Target, the transcription attenuation protein MtrB of Bacillus subtilis: MNQKHSSDFVVIKAVEDGVNVIGLTRGTDTKFHHSEKLDKGEVIIAQFTEHTSAIKVRGEALIQTAYGEMKSEKK

Starting nanobody: QLQLVESGGGLVQAGGSMRLSCAASGTENIAFMGWHRQAPGKQRELVARIFNDFIDYDDSVKGRFTISRDNTKNTVYLQMNSLKVEDTAVYYCAATVLVPNEPFKTKRYWGQGTQVTVSS

Co-folded model of the target and the binder:
Amino acid sequence: MNQKHSSDFVVIKAVEDGVNVIGLTRGTDTKFHHSEKLDKGEVIIAQFTEHTSAIKVRGEALIQTAYGEMKSEKK
Amino acid sequence: QLQLVESGGGLVQAGGSMRLSCAASGTENIAFMGWHRQAPGKQRELVARIFNDFIDYDDSVKGRFTISRDNTKNTVYLQMNSLKVEDTAVYYCAATVLVPNEPFKTKRYWGQGTQVTVSS
């Protein structure tokens, strides 16, 4: 019916150097963490997929979601 | 399969204003649209980008430039006010699309660029 919004993703902007963005990637036979490192001012898009259920952010970053902005803690 | 068509640009006196526009056509799922610029002898740098209510400006243009998007036309605009000679650059429209089923992969499309020259 209606409801699928434009995409299930978040936008993450690092507020400090060395922010890590970690995703759980799952397949039928594969589980592993994807990790991306951001320095201050860098932005990444983290997409929730059928097999990616969580995005973890270590370090201070601004996180833009469909429901609003949130801020992660300093490392 | 995304094409970006830029318009605007040209010569303007310092203190003046100019508006750039960029229309996206194609079937890709676009996350960000925005503008980058490359001045002579410098690396291409972000100017502004937009997704829904998320807007990100480079510090050098805050308060002077405004990005907006018409979602019905998949078109992004950059209103540039209080232009300075330092704003002289080639301005590139950019669109960032999501790669299906890849949590961190995106693909970026660029326009061909439009020259903005600010004279004193």
């Amino acid at each position: 019916m209606n409801q699928k919004h434009s995409s299930d993703f978040v936008v993450i902007k690092a507020v400090e150097d060395g922010v890590n963005v970690i995703g759980l990637t799952r397949g039928t036979d594969t589980k592993f963490h994807h990790s991306e490192k951001l320095d201050k001012g860098e932005v990444i898009i983290a997409q929730f997929t059928e097999h990616t259920s969580a995005i973890k952010v270590r370090g201070e970053a601004l996180i833009q979601t469909a429901y609003g902005e949130m801020k992660s803690e300093k490392k | 399969q995304l094409q970006l068509v830029e318009s605007g640009g040209g010569l303007v006196q310092a203190g003046g204003s100019m508006r750039l526009s960029c229309a996206a056509s194609g079937t890709e799922n676009i996350a960000f649209m925005g503008w980058h610029r490359q001045a002579p002898g410098k690396q291409r740098e972000l100017v502004a980008r937009i997704f829904n209510d998320f807007i990100d400006y480079d510090d050098s243009v805050k308060g002077r430039f405004t990005i907006s998007r018409d979602n019905t036309k998949n078109t992004v605009y950059l209103q540039m006010n209080s232009l300075k000679v330092e704003d002289t650059a080639v301005y590139y429209c950019a669109a960032t699309v999501l790669v299906p089923n890849e949590p961190f992969k995106t693909k970026r499309y660029w326009g061909q660029g439009t020259q903005v020259t600010v004279s004193s």

The site lies mostly on target strands, where Phe9, Val11, Val43 and Ile45 offer a hydrophobic surface alongside the polar Lys13, Gln47 and Gln64. The nanobody meets it with all three binding loops, CDR1 to CDR3. Numbering is sequential along each chain, without an antibody scheme. All structures and binding changes here are computed predictions, not experimental observations. Each mutant is compared with the baseline, the best design so far.

Q: What does p.Val99Ser in CDR3 do?

A: Predicted binding stays about level, and the baseline stands. Either residue hydrogen-bonds to target Gln47 through its backbone, which may explain why the side chain matters little.

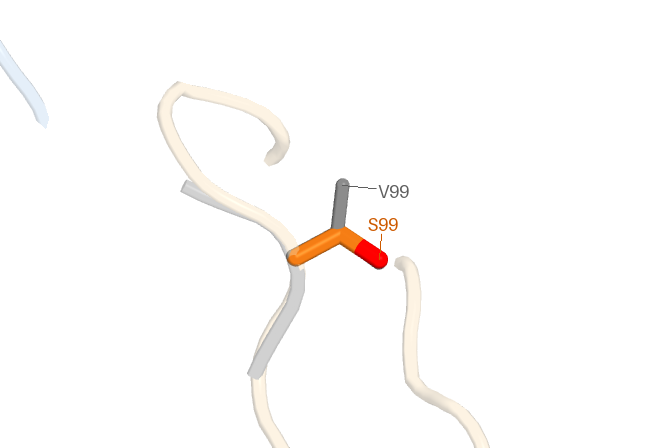
Close-up of p.Val99Ser, old side chain gray and new orange; target residues, blue in other close-ups, are too distant to be drawn. Throughout, dashed lines are the polar contacts of just the one model drawn; a bond that most other predictions lack is treated as absent in the text.

Q: What about p.Asn29Arg in CDR1, p.Phe51Tyr in CDR2 and p.Lys105Gly in CDR3?

A: Binding is predicted to change little, so none is kept. Arg29 hydrogen-bonds to target Ser7 and touches Phe9, while the ring at 51 moves from target Phe9 to Val11 and Val43. Lost packing by binder Ala31 and Thr106 may offset the gains. Position 105 makes no lasting contact either way.

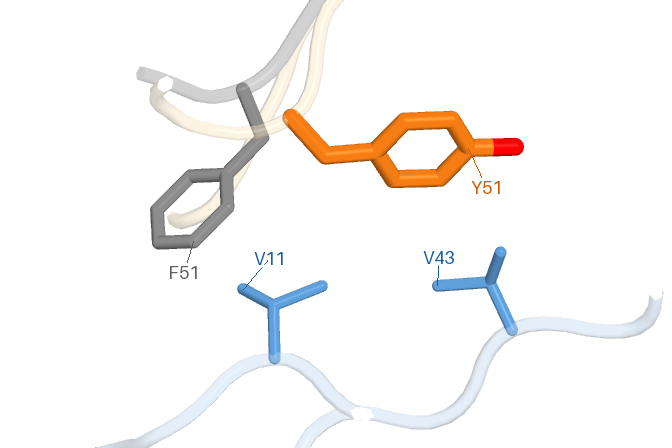
The p.Phe51Tyr replacement by target Val11 and Val43, with the old binder overlaid on the new pose.

Q: How do p.Asn29Gln, p.Asp56Gln in CDR2 and p.Phe104Val in CDR3 fare?

A: They are predicted to diminish binding greatly. The mutant cannot be placed reliably. It gives up Asp56's salt bridge to target Lys13 and Phe104's broad fit against target residues including Val21, His34 and Ile44; either loss could matter.

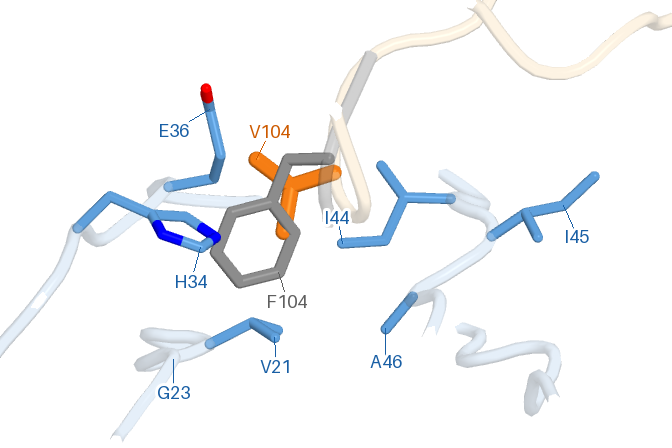
The p.Phe104Val replacement among target Val21, His34 and Ile44.

Q: What follows from p.Asn29Gln, p.Asn52Leu in CDR2 and p.Leu98Tyr in CDR3?

A: Predicted binding diminishes sharply, with no trustworthy structure. Leu98 rests against target Phe9, Ile45 and Gln47, where tyrosine may be too bulky, though its effect is not isolated.

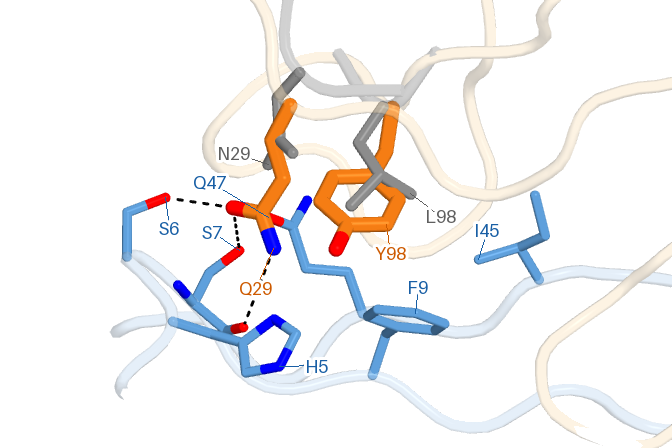
Replacements p.Leu98Tyr and p.Asn29Gln near target Ser6, Phe9, Ile45 and Gln47.

Q: And p.Asn29Arg, p.Asp56Asn and, in CDR3, p.Glu102Arg?

A: This mutant is predicted to diminish binding. Its placement is uncertain. All three replacements make the binder more positive, and removing the charge that pairs with target Lys13 is one plausible cost.

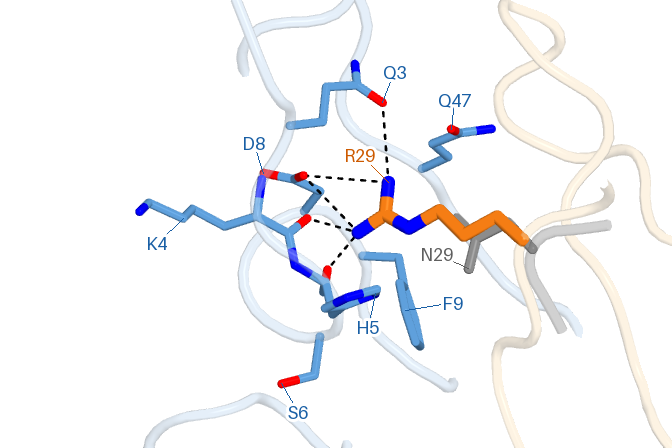
The p.Asn29Arg replacement near target Lys4, Ser6, Asp8 and Phe9.

Q: What if p.Asn29Arg and p.Phe51Tyr come with p.Lys107Arg in CDR3?

A: Predicted binding is much the same, and the starting design remains the baseline. The binder shifts, with Arg29 forming a salt bridge to target Asp8 but also approaching the positive Lys4, effects that may cancel. Tyr51 touches target Phe9, Val11 and Gln64; position 107 has no stable partner.

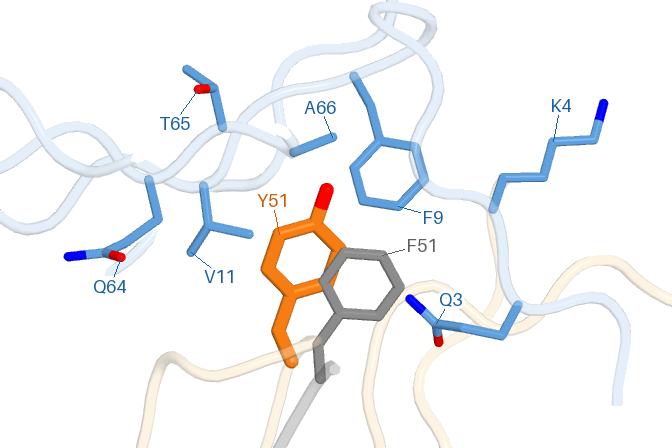
The p.Phe51Tyr replacement beside target Phe9, Val11 and Gln64.

Q: What comes of p.Asp53Thr in CDR2 with p.Leu98Pro and p.Pro103Leu in CDR3?

A: They are predicted to boost binding greatly, and all enter the baseline. Thr53 hydrogen-bonds to target Gln64, where aspartate had no stable contact. Pro98 retains leucine's partners. Leu103 keeps the backbone bond to target Gln47 and the contact with Thr52, while trading Thr49 for His34 and Ile55. Both the new hydrogen bond and leucine's longer hydrophobic reach may help, but credit cannot be divided.

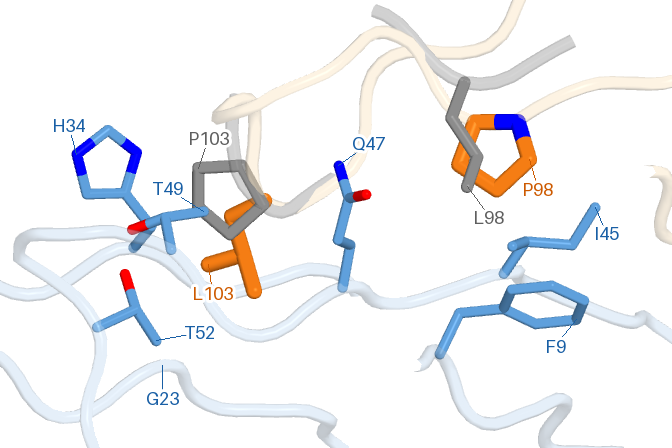
Replacements p.Pro103Leu and p.Leu98Pro with target Phe9, His34, Gln47 and Thr52.

Q: How does this baseline take p.Asn29Arg, p.Phe51Tyr and, in CDR3, p.Arg108Glu?

A: A boost in binding is predicted, and all three are carried forward. The contacts hardly explain it: positions 29 and 51 keep their partners, and 108 has no steady one. Elsewhere, binder Leu103 gains target Gly23.

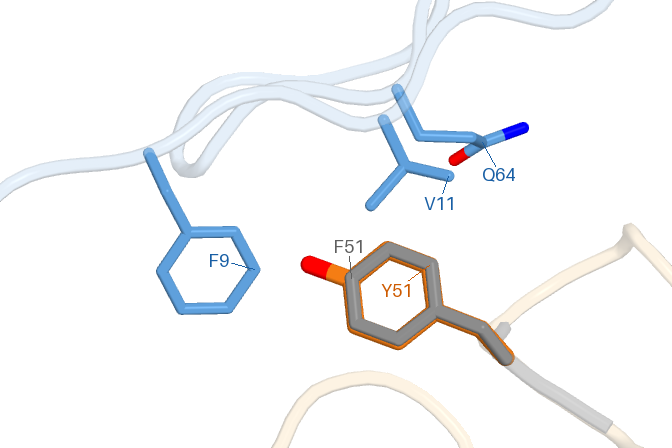
The p.Phe51Tyr replacement against target Phe9, Val11 and Gln64.

Q: What does p.Phe32Leu in CDR1 do alone?

A: It is predicted to boost binding slightly and joins the baseline. Leucine keeps target Val11 and exchanges Val43 for Ile45, while binder Arg49 picks up target Val43. The smaller hydrophobic side chain may fit these branched residues a little better.

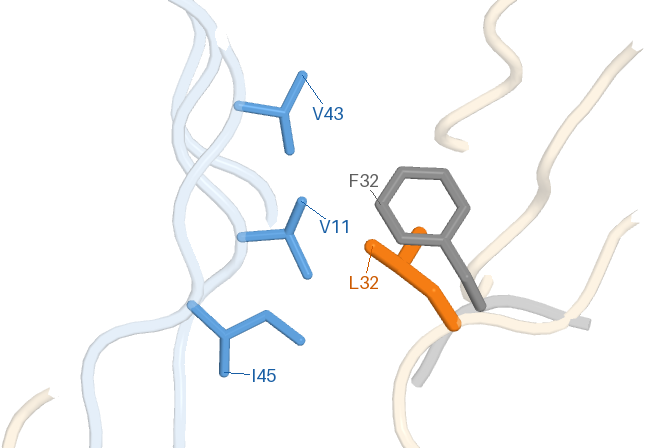
The p.Phe32Leu replacement with target Val11, Val43 and Ile45.

Q: What about p.Tyr51Trp, p.Asn52Tyr and, in CDR3, p.Asn101His?

A: Together they are predicted to diminish binding. Trp51, Tyr52 and His101 hydrogen-bond to target Gln64, Phe9 and Glu50, respectively. However, binder Leu32 loses its packing and Thr53 its bond to target Gln64, suggesting that the larger rings displace their neighbours.

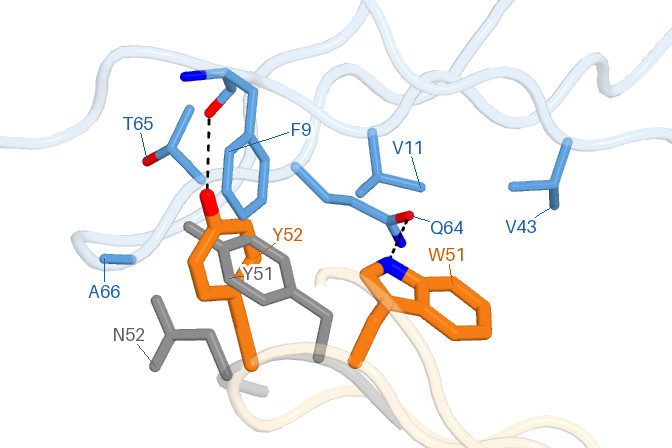
Replacements p.Asn52Tyr and p.Tyr51Trp near target Phe9, Val11, Gln64 and Thr65.

Q: How does p.Leu103Phe fare?

A: Predicted binding diminishes. The ring keeps leucine's contacts and reaches further, to target Ile22 and Ala46, so lost contacts at this position are not the explanation. Touching more residues need not mean fitting better.

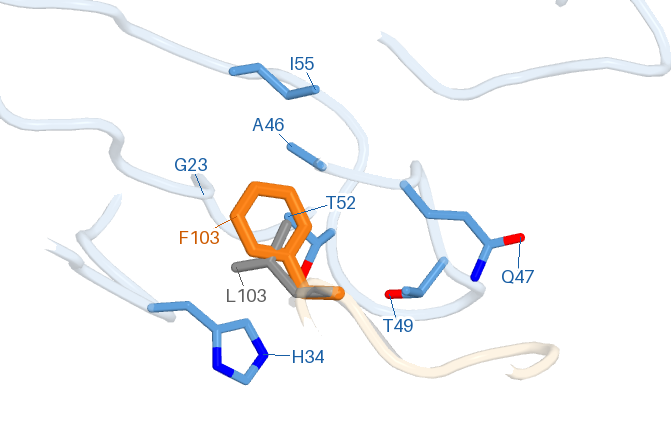
The p.Leu103Phe replacement among target His34, Ala46, Thr52 and Ile55.

Q: What happens with p.Asn52Tyr, p.Phe104Ile and, also in CDR3, p.Thr106Ile?

A: The combination is predicted to diminish binding. Ile104 no longer reaches target Val21, Ser35 or Ala46, and Tyr52 lacks asparagine's bond to the backbone of target Thr65. Either could contribute, while position 106 stays on target Ile45.

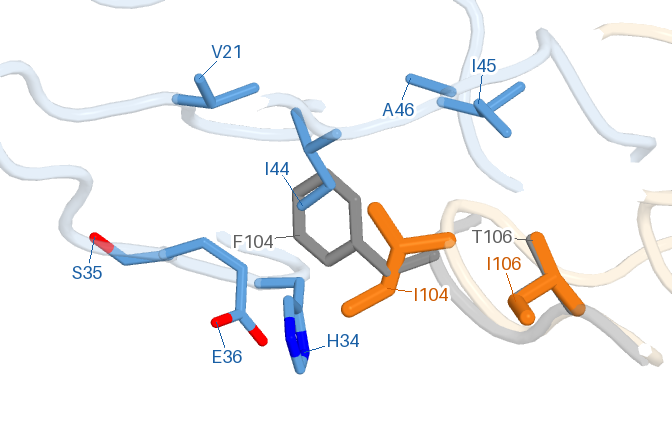
Replacements p.Phe104Ile and p.Thr106Ile by target His34, Glu36, Ile44 and Ile45.

Q: What results from p.Arg29Asn, p.Tyr51Phe and p.Leu103Pro?

A: Restoring these starting residues is predicted to diminish binding. Phe51 keeps tyrosine's partners, but Asn29 moves from target Ser7 and Phe9 to His5. Pro103 gives up target Gly23 and Ile55 for Thr49, possibly a poorer hydrophobic fit.

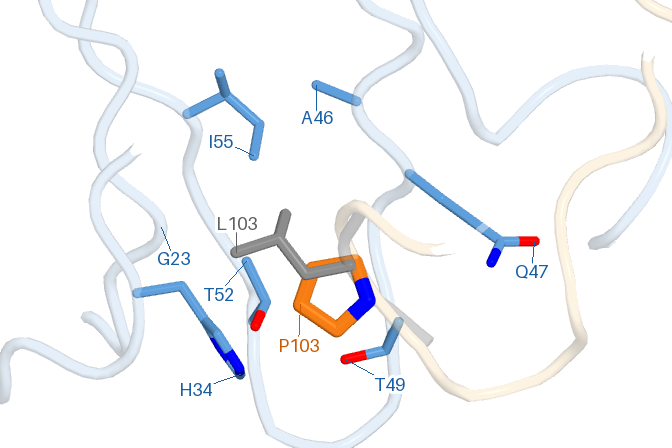
The p.Leu103Pro replacement near target Gly23, His34, Thr49 and Ile55.

Q: And p.Ile30Tyr in CDR1 with p.Tyr51Trp and p.Phe104Val?

A: Binding is predicted to diminish steeply. Val104 loses target Val21 and Ser35, Tyr30 finds no stable partner, and although Trp51 adds target Thr65, binder Leu32, Asn52 and Phe54 all lose contacts. Too little bulk at 104 and too much at 51 may both contribute.

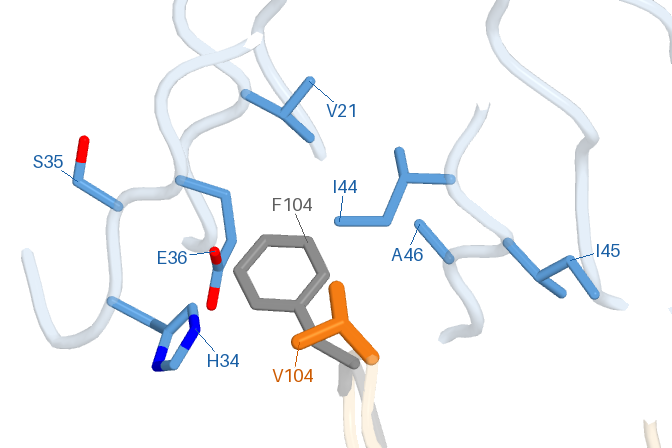
The p.Phe104Val replacement with target Val21, His34, Ser35 and Ile44.

Q: What do p.Leu32Phe, p.Thr53Ser and p.Leu103Ile do?

A: They leave predicted binding about even, and the baseline stays. Phe32 returns to target Val43, and Ser53 hydrogen-bonds to target Gln64 and Glu69. Ile103 packs only against target Thr52 but keeps the backbone bond to Gln47. Its reduced packing may be tolerated or offset by the other replacements.

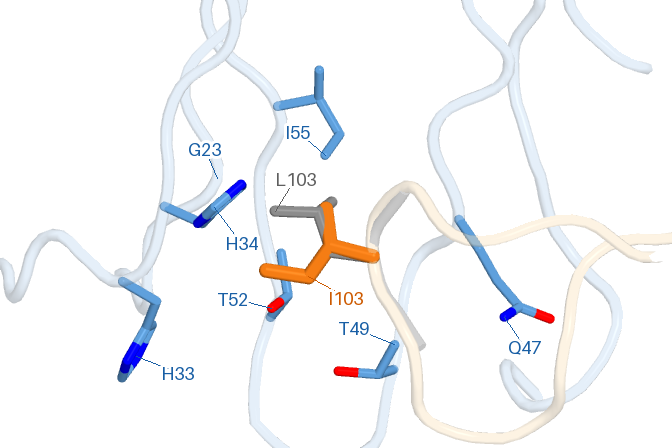
The p.Leu103Ile replacement beside target His34, Gln47 and Thr52.

Q: How about p.Arg29Asn, p.Leu32Phe and p.Leu103Pro?

A: Diminished binding is predicted. Asn29 still touches target Ser7 and Phe9, but Phe32 leaves target Ile45 and Pro103 loses target Gly23, His34 and Ile55. This again suggests leucine suits 103 better than proline, without isolating the effect.

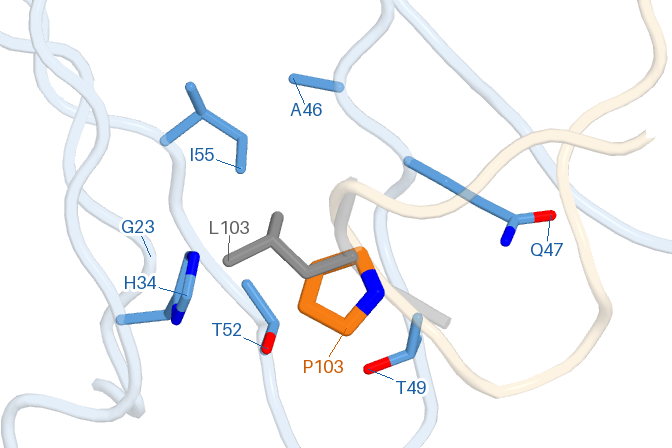
The p.Leu103Pro replacement among target His34, Thr49, Thr52 and Ile55.

Q: What is the effect of p.Ala31Tyr in CDR1, p.Arg49Leu in CDR2 and p.Pro98Thr?

A: They are predicted to diminish binding greatly, and no dependable arrangement emerges. Ala31 and Pro98 both lie against target Phe9, and Arg49 against target Val43. Tyrosine might crowd this surface, or removing proline might loosen the loop.

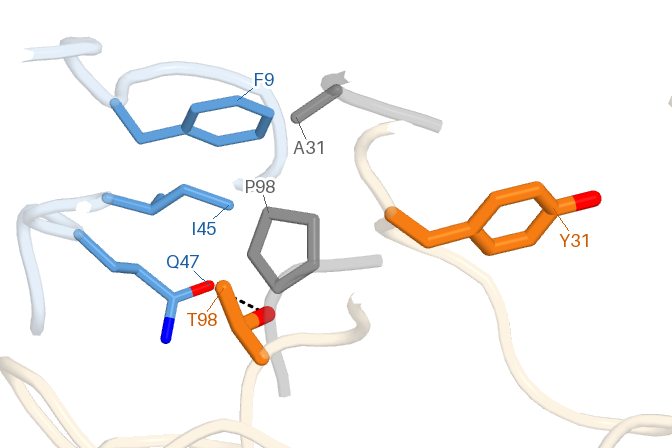
Replacements p.Pro98Thr and p.Ala31Tyr near target Phe9, Ile45 and Gln47.

Q: What about p.Ile30Met, p.Phe104Tyr and p.Thr106Trp?

A: Predicted binding diminishes severely. Without a reliable structure, the cause is conjecture: an added hydroxyl may not suit Phe104's largely nonpolar surroundings, or tryptophan may not fit where Thr106 meets target Ile45.

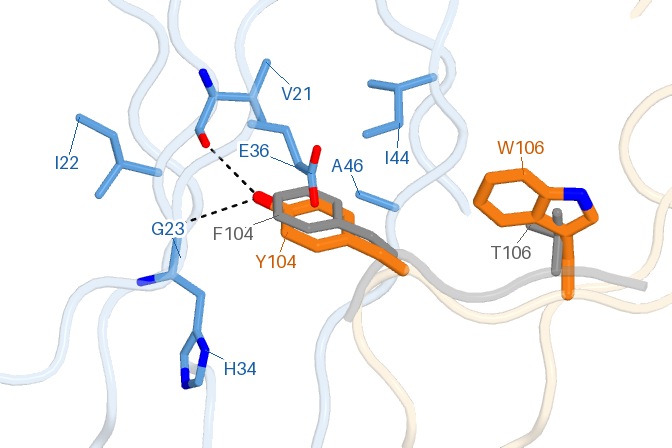
Replacements p.Phe104Tyr and p.Thr106Trp with target Val21, His34 and Ile44.

Q: What does p.Glu102Gln do?

A: Binding is predicted to hold steady, and the replacement is not kept. The hydrogen bond to target Gln47 uses the binder's backbone and survives, so the charge seems dispensable.

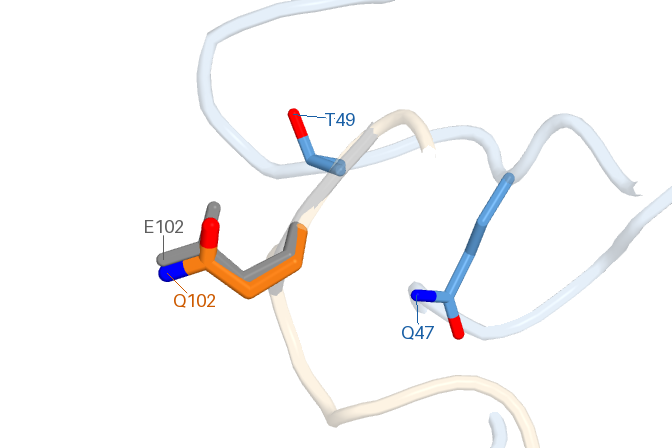
The p.Glu102Gln replacement beside target Gln47 and Thr49.

The best design carries p.Asn29Arg, p.Phe32Leu, p.Phe51Tyr, p.Asp53Thr, p.Leu98Pro, p.Pro103Leu and p.Arg108Glu. Together they are predicted to boost binding greatly over the start, with moderate confidence in the modelled interface.

Its sequence: QLQLVESGGGLVQAGGSMRLSCAASGTERIALMGWHRQAPGKQRELVARIYNTFIDYDDSVKGRFTISRDNTKNTVYLQMNSLKVEDTAVYYCAATVPVPNELFKTKEYWGQGTQVTVSS

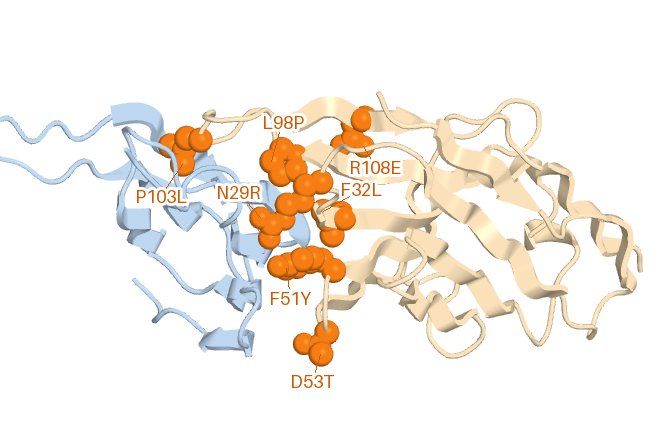
The whole final complex, target pale blue and binder pale orange, with side chains that differ from the start as orange spheres.

Against this target, the predictions favor a CDR3 whose backbone hydrogen-bonds to target Gln47 at positions 99, 102 and 103, with some side-chain freedom at the first two. They favor a medium aliphatic residue such as leucine at 103, and phenylalanine at 104 against target Val21, His34 and Ile44. Every mutant replacing Phe104 fares worse, though each also carries other replacements.

Over target Phe9, Val11 and Ile45, the preferred binder has compact Ala31, Leu32, Pro98 and Thr106, with single aromatic rings at 51 and 54. It also offers a small hydroxyl residue at 53 for target Gln64 and keeps Asp56 for target Lys13. The predictions argue against phenylalanine at 103 and, from combined replacements only, against proline there, loss of the charge at 56, and bulkier aromatics at 31, 51, 52, 98 or 106.